User: The target is a Streptomyces LysR substrate binding domain-containing protein: MALHTIVTEPVFALMPAAQPLAPREEVPLAELLEEDWAVPRPDGDRTREYWESTCARRDRVPSAPYEAEGRQLIEIVRAGLAVSLCQATFIEVPGVTVRPLVGNPLWYRHMLAWHHDGPLAPYGTEILRRVTDGYLSTCADSPVYARWRAQNPQAAAPAGQSPSAQS
The starting minibinder is: MSEEFEDLDGDDNVEEVHSDDNIVILYDEDKNTLPIRTKDGGRYEIRFRNPDGFHRISVLHFVDDDDDDNELEFLSYMEA

Computed backbone of the complex, before any changes:
Amino acid sequence: MALHTIVTEPVFALMPAAQPLAPREEVPLAELLEEDWAVPRPDGDRTREYWESTCARRDRVPSAPYEAEGRQLIEIVRAGLAVSLCQATFIEVPGVTVRPLVGNPLWYRHMLAWHHDGPLAPYGTEILRRVTDGYLSTCADSPVYARWRAQNPQAAAPAGQSPSAQS
Amino acid sequence: MSEEFEDLDGDDNVEEVHSDDNIVILYDEDKNTLPIRTKDGGRYEIRFRNPDGFHRISVLHFVDDDDDDNELEFLSYMEA
Repeated sequence: MALHTIVTEPVFALMPAAQPLAPREEVPLAELLEEDWAVPRPDGDRTREYWESTCARRDRVPSAPYEAEGRQLIEIVRAGLAVSLCQATFIEVPGVTVRPLVGNPLWYRHMLAWHHDGPLAPYGTEILRRVTDGYLSTCADSPVYARWRAQNPQAAAPAGQSPSAQS
Repeated sequence: MSEEFEDLDGDDNVEEVHSDDNIVILYDEDKNTLPIRTKDGGRYEIRFRNPDGFHRISVLHFVDDDDDDNELEFLSYMEA
């Protein structure tokens, strides 16, 4: 399958609502690393890989008593047992809070994939444009992210607006 | 009567974005979704709302029986 970038989205902190860092507008990743963590399994979207690398750079012994993803991870955080990372478009549930990380050290690359010679290939550019527009139209549903995007307009631009060689 | 004005779903809340012999791309305004149907019977729905707090974008593939020809995927990877 051929891969096509929709957008890069910043990674935010996911915390219990009562967490002492929750009142801050931005959370330094180094301070968040002092907590207990829920992190996904080593394979997948490379979240575990980047978390471990960050701990090693700061001479920290990793503390990740929970291995979970998806809904289970959210429930562990909501119970006040751990912190974690989430996508900026995460819609908060009662008992959790979301905050940008200072300096935006981590990003998700969101992509569509279709077969180069498949039935969607002639229409892929139109599909990608519609998906990009749909994503952008819903960003207001994530108030922390919407505020971040207003403060960071160049970093928030969709991938298709600037054909850079380094994307 | 023209068959071009009849949709198999027959819904006024569903707009045709594109239609030809190979593909039908719809937009469902009420759900904010993008249904896609291919000539070979493939059915997909791109969603922009995720009620469980996962990624904003998702692609559903509606598989009948042993149809394992997946033509469209959403993927997301973390980068530093």
Where do they meet?

Reply: One binder strand pairs with the target strand running from Trp107 to Ala113, while others cover the target helix bearing Tyr123, Ile127 and Val131. All structures and binding outcomes here are computational predictions, not measurements.

User: What happens with binder changes H55L, E71D, F74Y and L75Y?

Reply: Predicted affinity rises, making this mutant the running best. Leu55 trades target Tyr108 and His110 for Gln87, Thr89 and Tyr135. Tyr74 adds a hydrogen bond to target His110, and Tyr75 reaches target Leu3 and Ala113. These gains may outweigh the shorter Asp71 losing target Leu120.

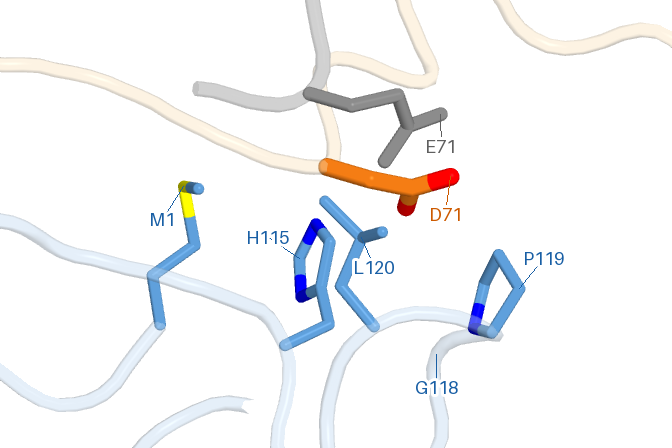
E71D near target Pro119 and Leu120, with the old side chain gray, the new orange and target residues blue. These views use one predicted model apiece and draw its polar contacts as dashes; the text follows the consensus of the predictions, so the two can differ.

User: What about G53E, F54M, Y75D and A80L?

Reply: Computed binding goes down sharply. Glu53 loses glycine's backbone hydrogen bond to target Ile91, and Met54 retains only Phe90 of a hydrophobic target pocket. Asp75 gains a salt bridge to target Arg46 but gives up Leu3 and Ala113, probably a poor exchange.

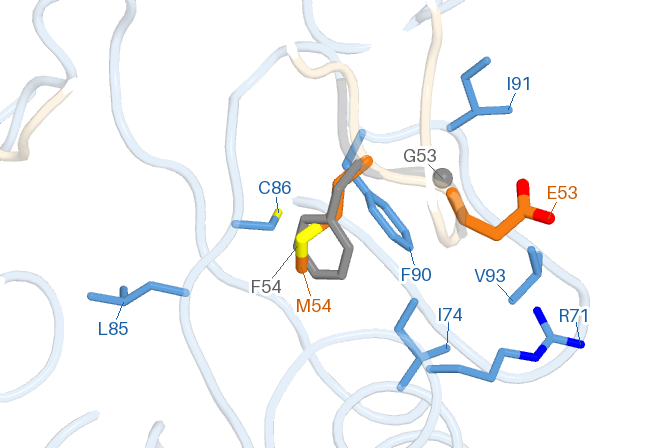
F54M and G53E near target Phe90, Ile91 and Val93.

User: And T38L, N50K and Y77F?

Reply: Predicted binding is improved, and this becomes the running best. Leu38 brings a nonpolar side chain against target Pro119 and Leu120. The long Lys50 hydrogen-bonds to target Thr89, Thr138 and Ser142 and forms a salt bridge with Asp141. Phe77 swaps target Asp45 for Arg46 and Arg109, keeping Met111. Any of these could contribute.

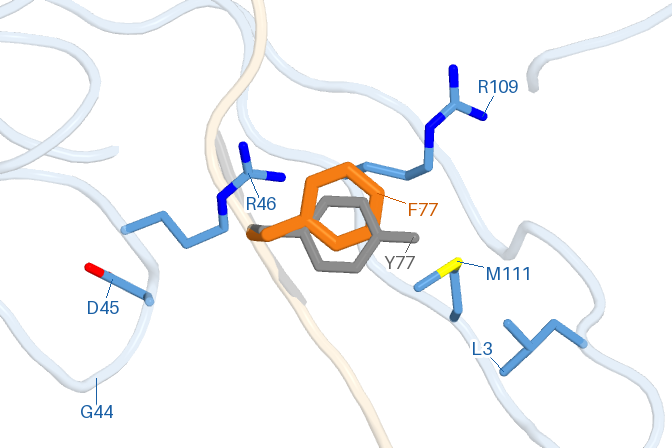
Y77F near target Arg46, Arg109 and Met111.

User: How do V17Q, L72V, F77Y and A80S fare?

Reply: Predicted affinity falls steeply. Gln17 loses valine's contact with target Arg130, binder Asp20 lets go of target Tyr123, and Tyr77 returns to its earlier contacts. Val72 and Ser80 keep theirs, so a looser hold on the helix is one plausible cause.

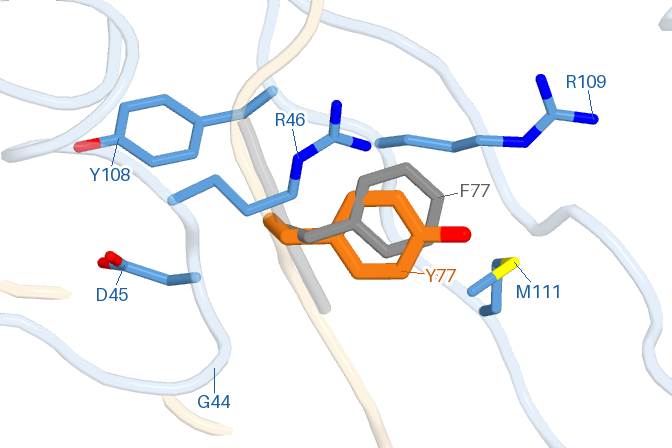
F77Y near target Asp45, Arg46 and Met111.

User: What do I46K, K50I and L72Q do?

Reply: They are expected to hurt badly, and the binder cannot be reliably placed. Ile46 and Leu72 had covered hydrophobic target residues, Val131 and Trp114 respectively, which polar replacements should suit poorly. Isoleucine also cannot make Lys50's side-chain hydrogen bonds.

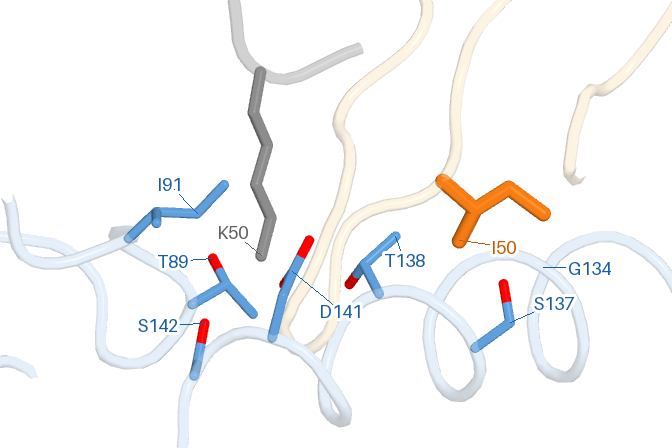
K50I, overlaid on the earlier design's pose, near target Thr89, Thr138 and Asp141.

User: And L34H, L55F and L72Q?

Reply: Computed binding drops greatly, with no trustworthy arrangement of the complex. Leu34 had rested against target Arg130, and Leu55 against target Thr89 and Tyr135, where a ring might crowd. L72Q is a shared suspect with the previous mutant, but is not isolated.

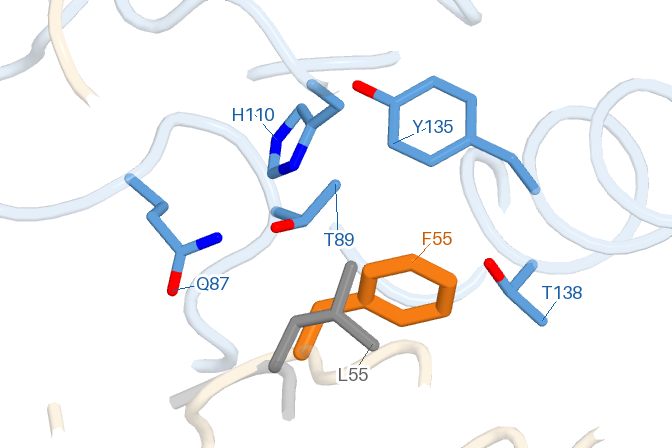
L55F near target Gln87, Thr89 and Tyr135.

User: What about H18L and E79N?

Reply: Predicted binding is essentially unchanged, so the running best stays. Leu18 touches target Tyr123 as histidine did. Asn79 loses the salt bridge to target Arg109 but keeps its backbone pairing with Trp107, suggesting that the charge is dispensable.

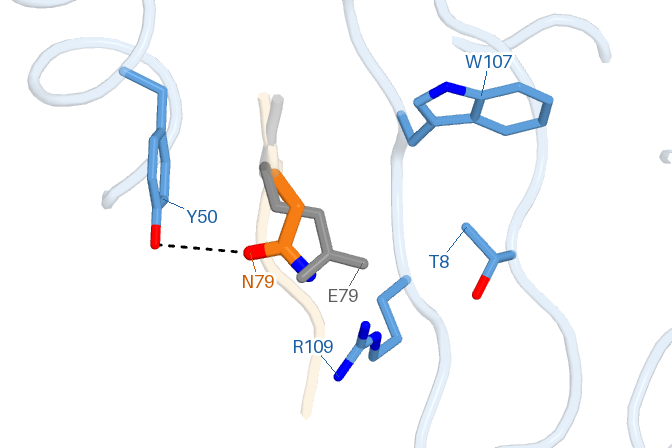
E79N near target Trp107 and Arg109.

User: How about F48I and S76G?

Reply: Predicted affinity rises, and both changes enter the running best. The smaller Ile48 keeps target Val131 and Gly134 but leaves Tyr135 and Thr138. Gly76 hydrogen-bonds to target Tyr108 through its backbone, and binder Asn32 now meets target Gly134. Less bulk may let the surfaces settle together, though the contacts don't clearly explain the gain.

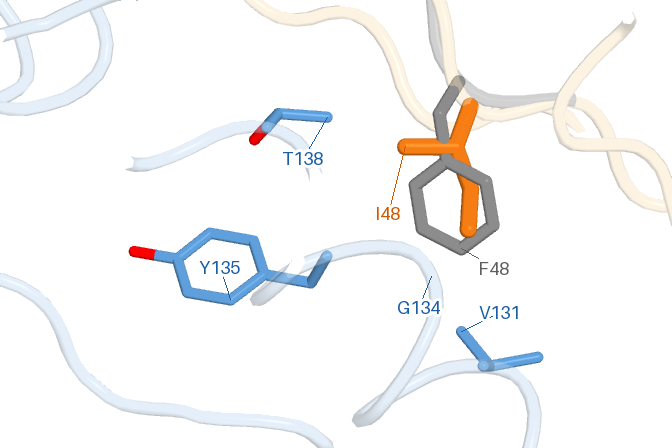
F48I near target Val131, Gly134 and Tyr135.

User: What follows from I48M, F54M and D71N?

Reply: Computed binding holds about level, and the mutant is not kept. All three preserve their contacts, with Met54 touching target Gly70, Ile74 and Phe90. Methionine can apparently serve here, so it need not have caused the earlier drop.

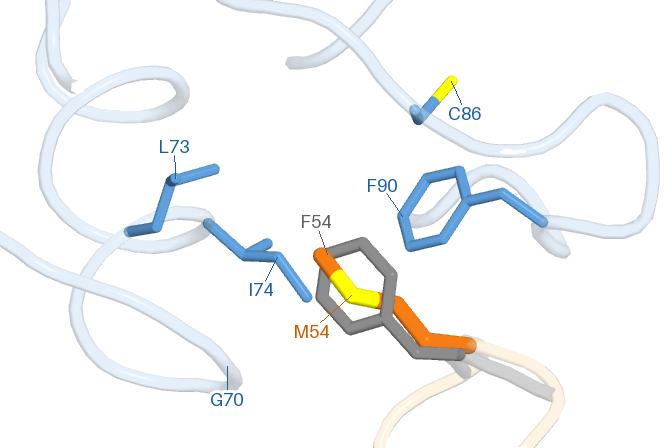
F54M near target Gly70, Ile74 and Phe90.

User: And L55I, D71H and E73N?

Reply: Predicted binding is reduced. His71 and Asn73 keep the old contacts, but Ile55 loses target Tyr135, perhaps because it branches nearer the backbone. Binder Lys50 also loses its hydrogen bonds to target Thr89 and Ser142, while regaining Asp141.

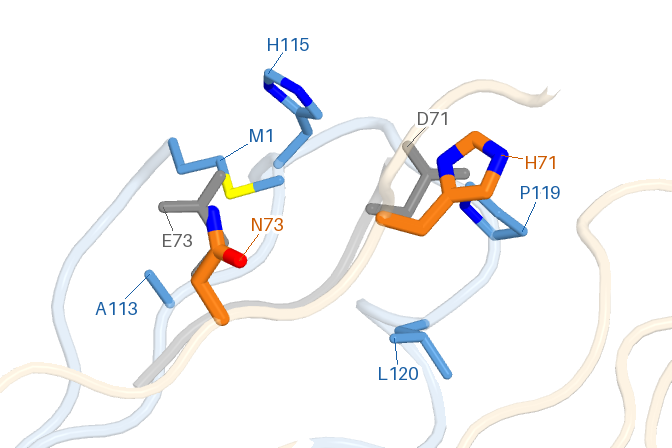
D71H and E73N near target Met1, Ala113 and Pro119.

User: What about Y27R, F54Y and V63P?

Reply: These are expected to hurt. Tyr27 lay against target Arg130, whereas Arg27 puts a like charge beside it, and binder Glu15 loses its salt bridge there. Repulsion is a reasonable explanation, since Tyr54 keeps its pocket contacts and position 63 has no lasting target contact.

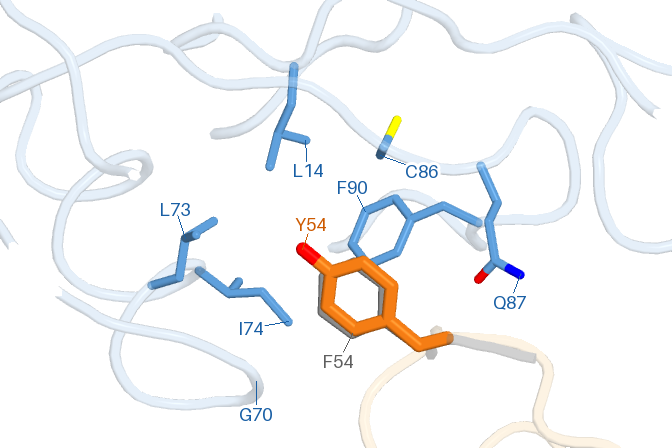
F54Y near target Gly70, Ile74 and Phe90.

User: How do N22Y, F54W, E73W and F77I fare?

Reply: Predicted affinity falls a long way, and the binder's placement becomes uncertain. Asn22 had hydrogen-bonded to target Tyr123, and Phe77's ring had spanned target Gly44 to Arg46 and Met111. Isoleucine may cover that patch poorly, or the tryptophans may be too bulky.

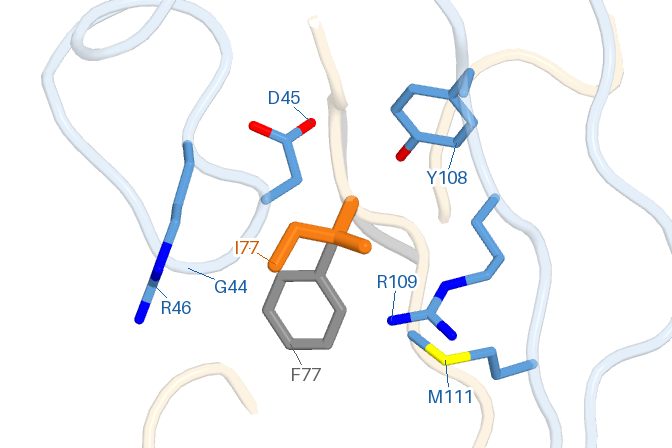
F77I near target Asp45, Arg46 and Met111.

User: And I23W with F77E?

Reply: Computed binding goes down heavily. Trp23 adds a hydrogen bond to target Tyr123 and contact with Glu126. Glu77 keeps its backbone pairing but loses target Gly44, Asp45 and Met111, with no salt bridge to the nearby arginines. Losing the ring is the likelier cause.

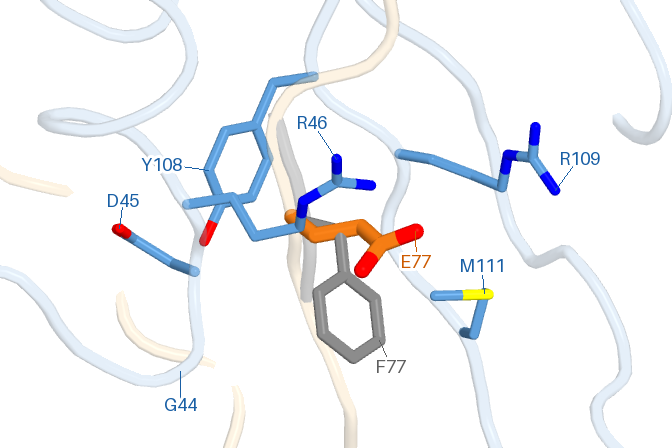
F77E near target Arg46, Arg109 and Met111.

User: What do D20M, N32T and F54Y do?

Reply: Predicted binding is reduced. Met20 loses aspartate's hydrogen bond to target Tyr123, and Thr32 loses asparagine's to the backbone of target Gly134. Those losses may explain it, although Tyr54, which stays in its pocket, has now appeared in two mutants predicted to bind less well.

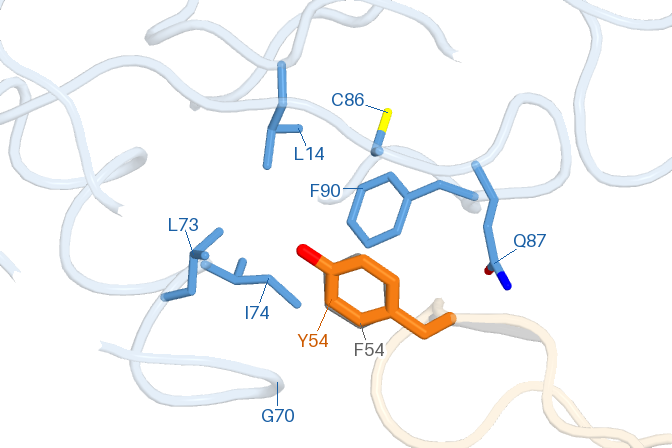
F54Y near target Ile74, Cys86 and Phe90.

User: What about V17T, L34Q, K50R and V59A?

Reply: Predicted affinity falls sharply. Arg50 keeps most of lysine's partners, and Val59 had only grazed the target. However, Thr17 loses target Glu126 and Arg130, Gln34 loses target Val131, and binder Glu15 and Asp20 lose their polar links to that helix. Replacing nonpolar side chains here probably loosens the fit.

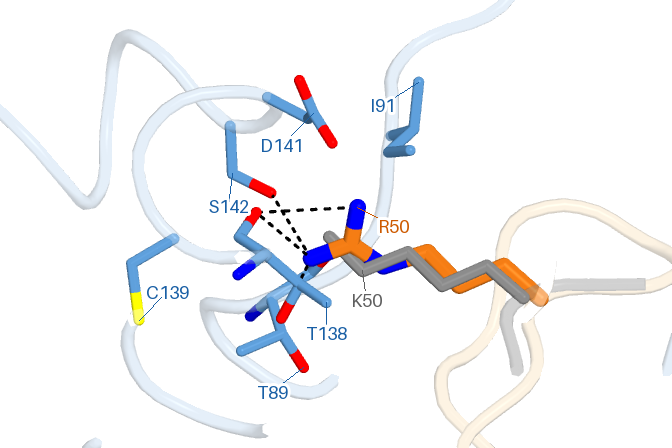
K50R near target Thr138, Asp141 and Ser142.

User: Which design comes out best, and what does this target want?

Reply: The best carries T38L, F48I, N50K, H55L, E71D, F74Y, L75Y, S76G and Y77F, and its predicted binding is far better than the start's: MSEEFEDLDGDDNVEEVHSDDNIVILYDEDKNTLPIRLKDGGRYEIRIRKPDGFLRISVLHFVDDDDDDNDLEYYGFMEA

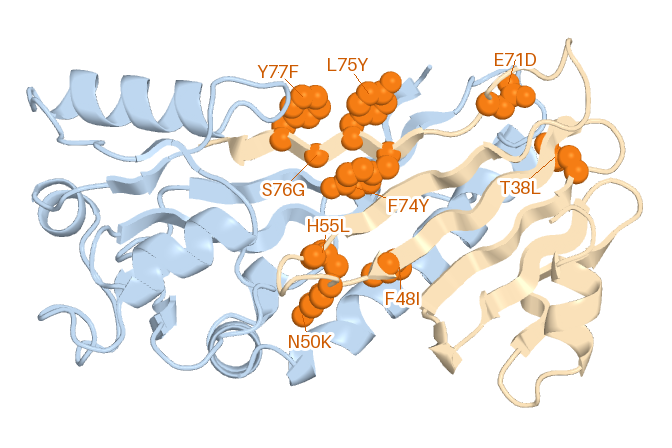
The final complex, target pale blue and binder pale orange, with side chains that differ from the start as orange spheres.

The predictions favor a paired strand at binder positions 73 to 79, with tyrosines at 74 and 75, glycine at 76 and phenylalanine at 77. They favor nonpolar binder side chains at 17, 34, 38, 46, 48 and 72 against the target helix and neighboring loop, with Asp20 and Asn32 supplying hydrogen bonds. Nearby, they favor binder Lys50 reaching target Thr138 and Ser142, Gly53 pairing with target Ile91, phenylalanine or methionine at 54, and Leu55 against target Tyr135.

They disfavor polar replacements at the nonpolar positions, acids at binder 75 or 77, and positive charge beside target Arg130. Because changes came in groups, each individual preference remains an inference.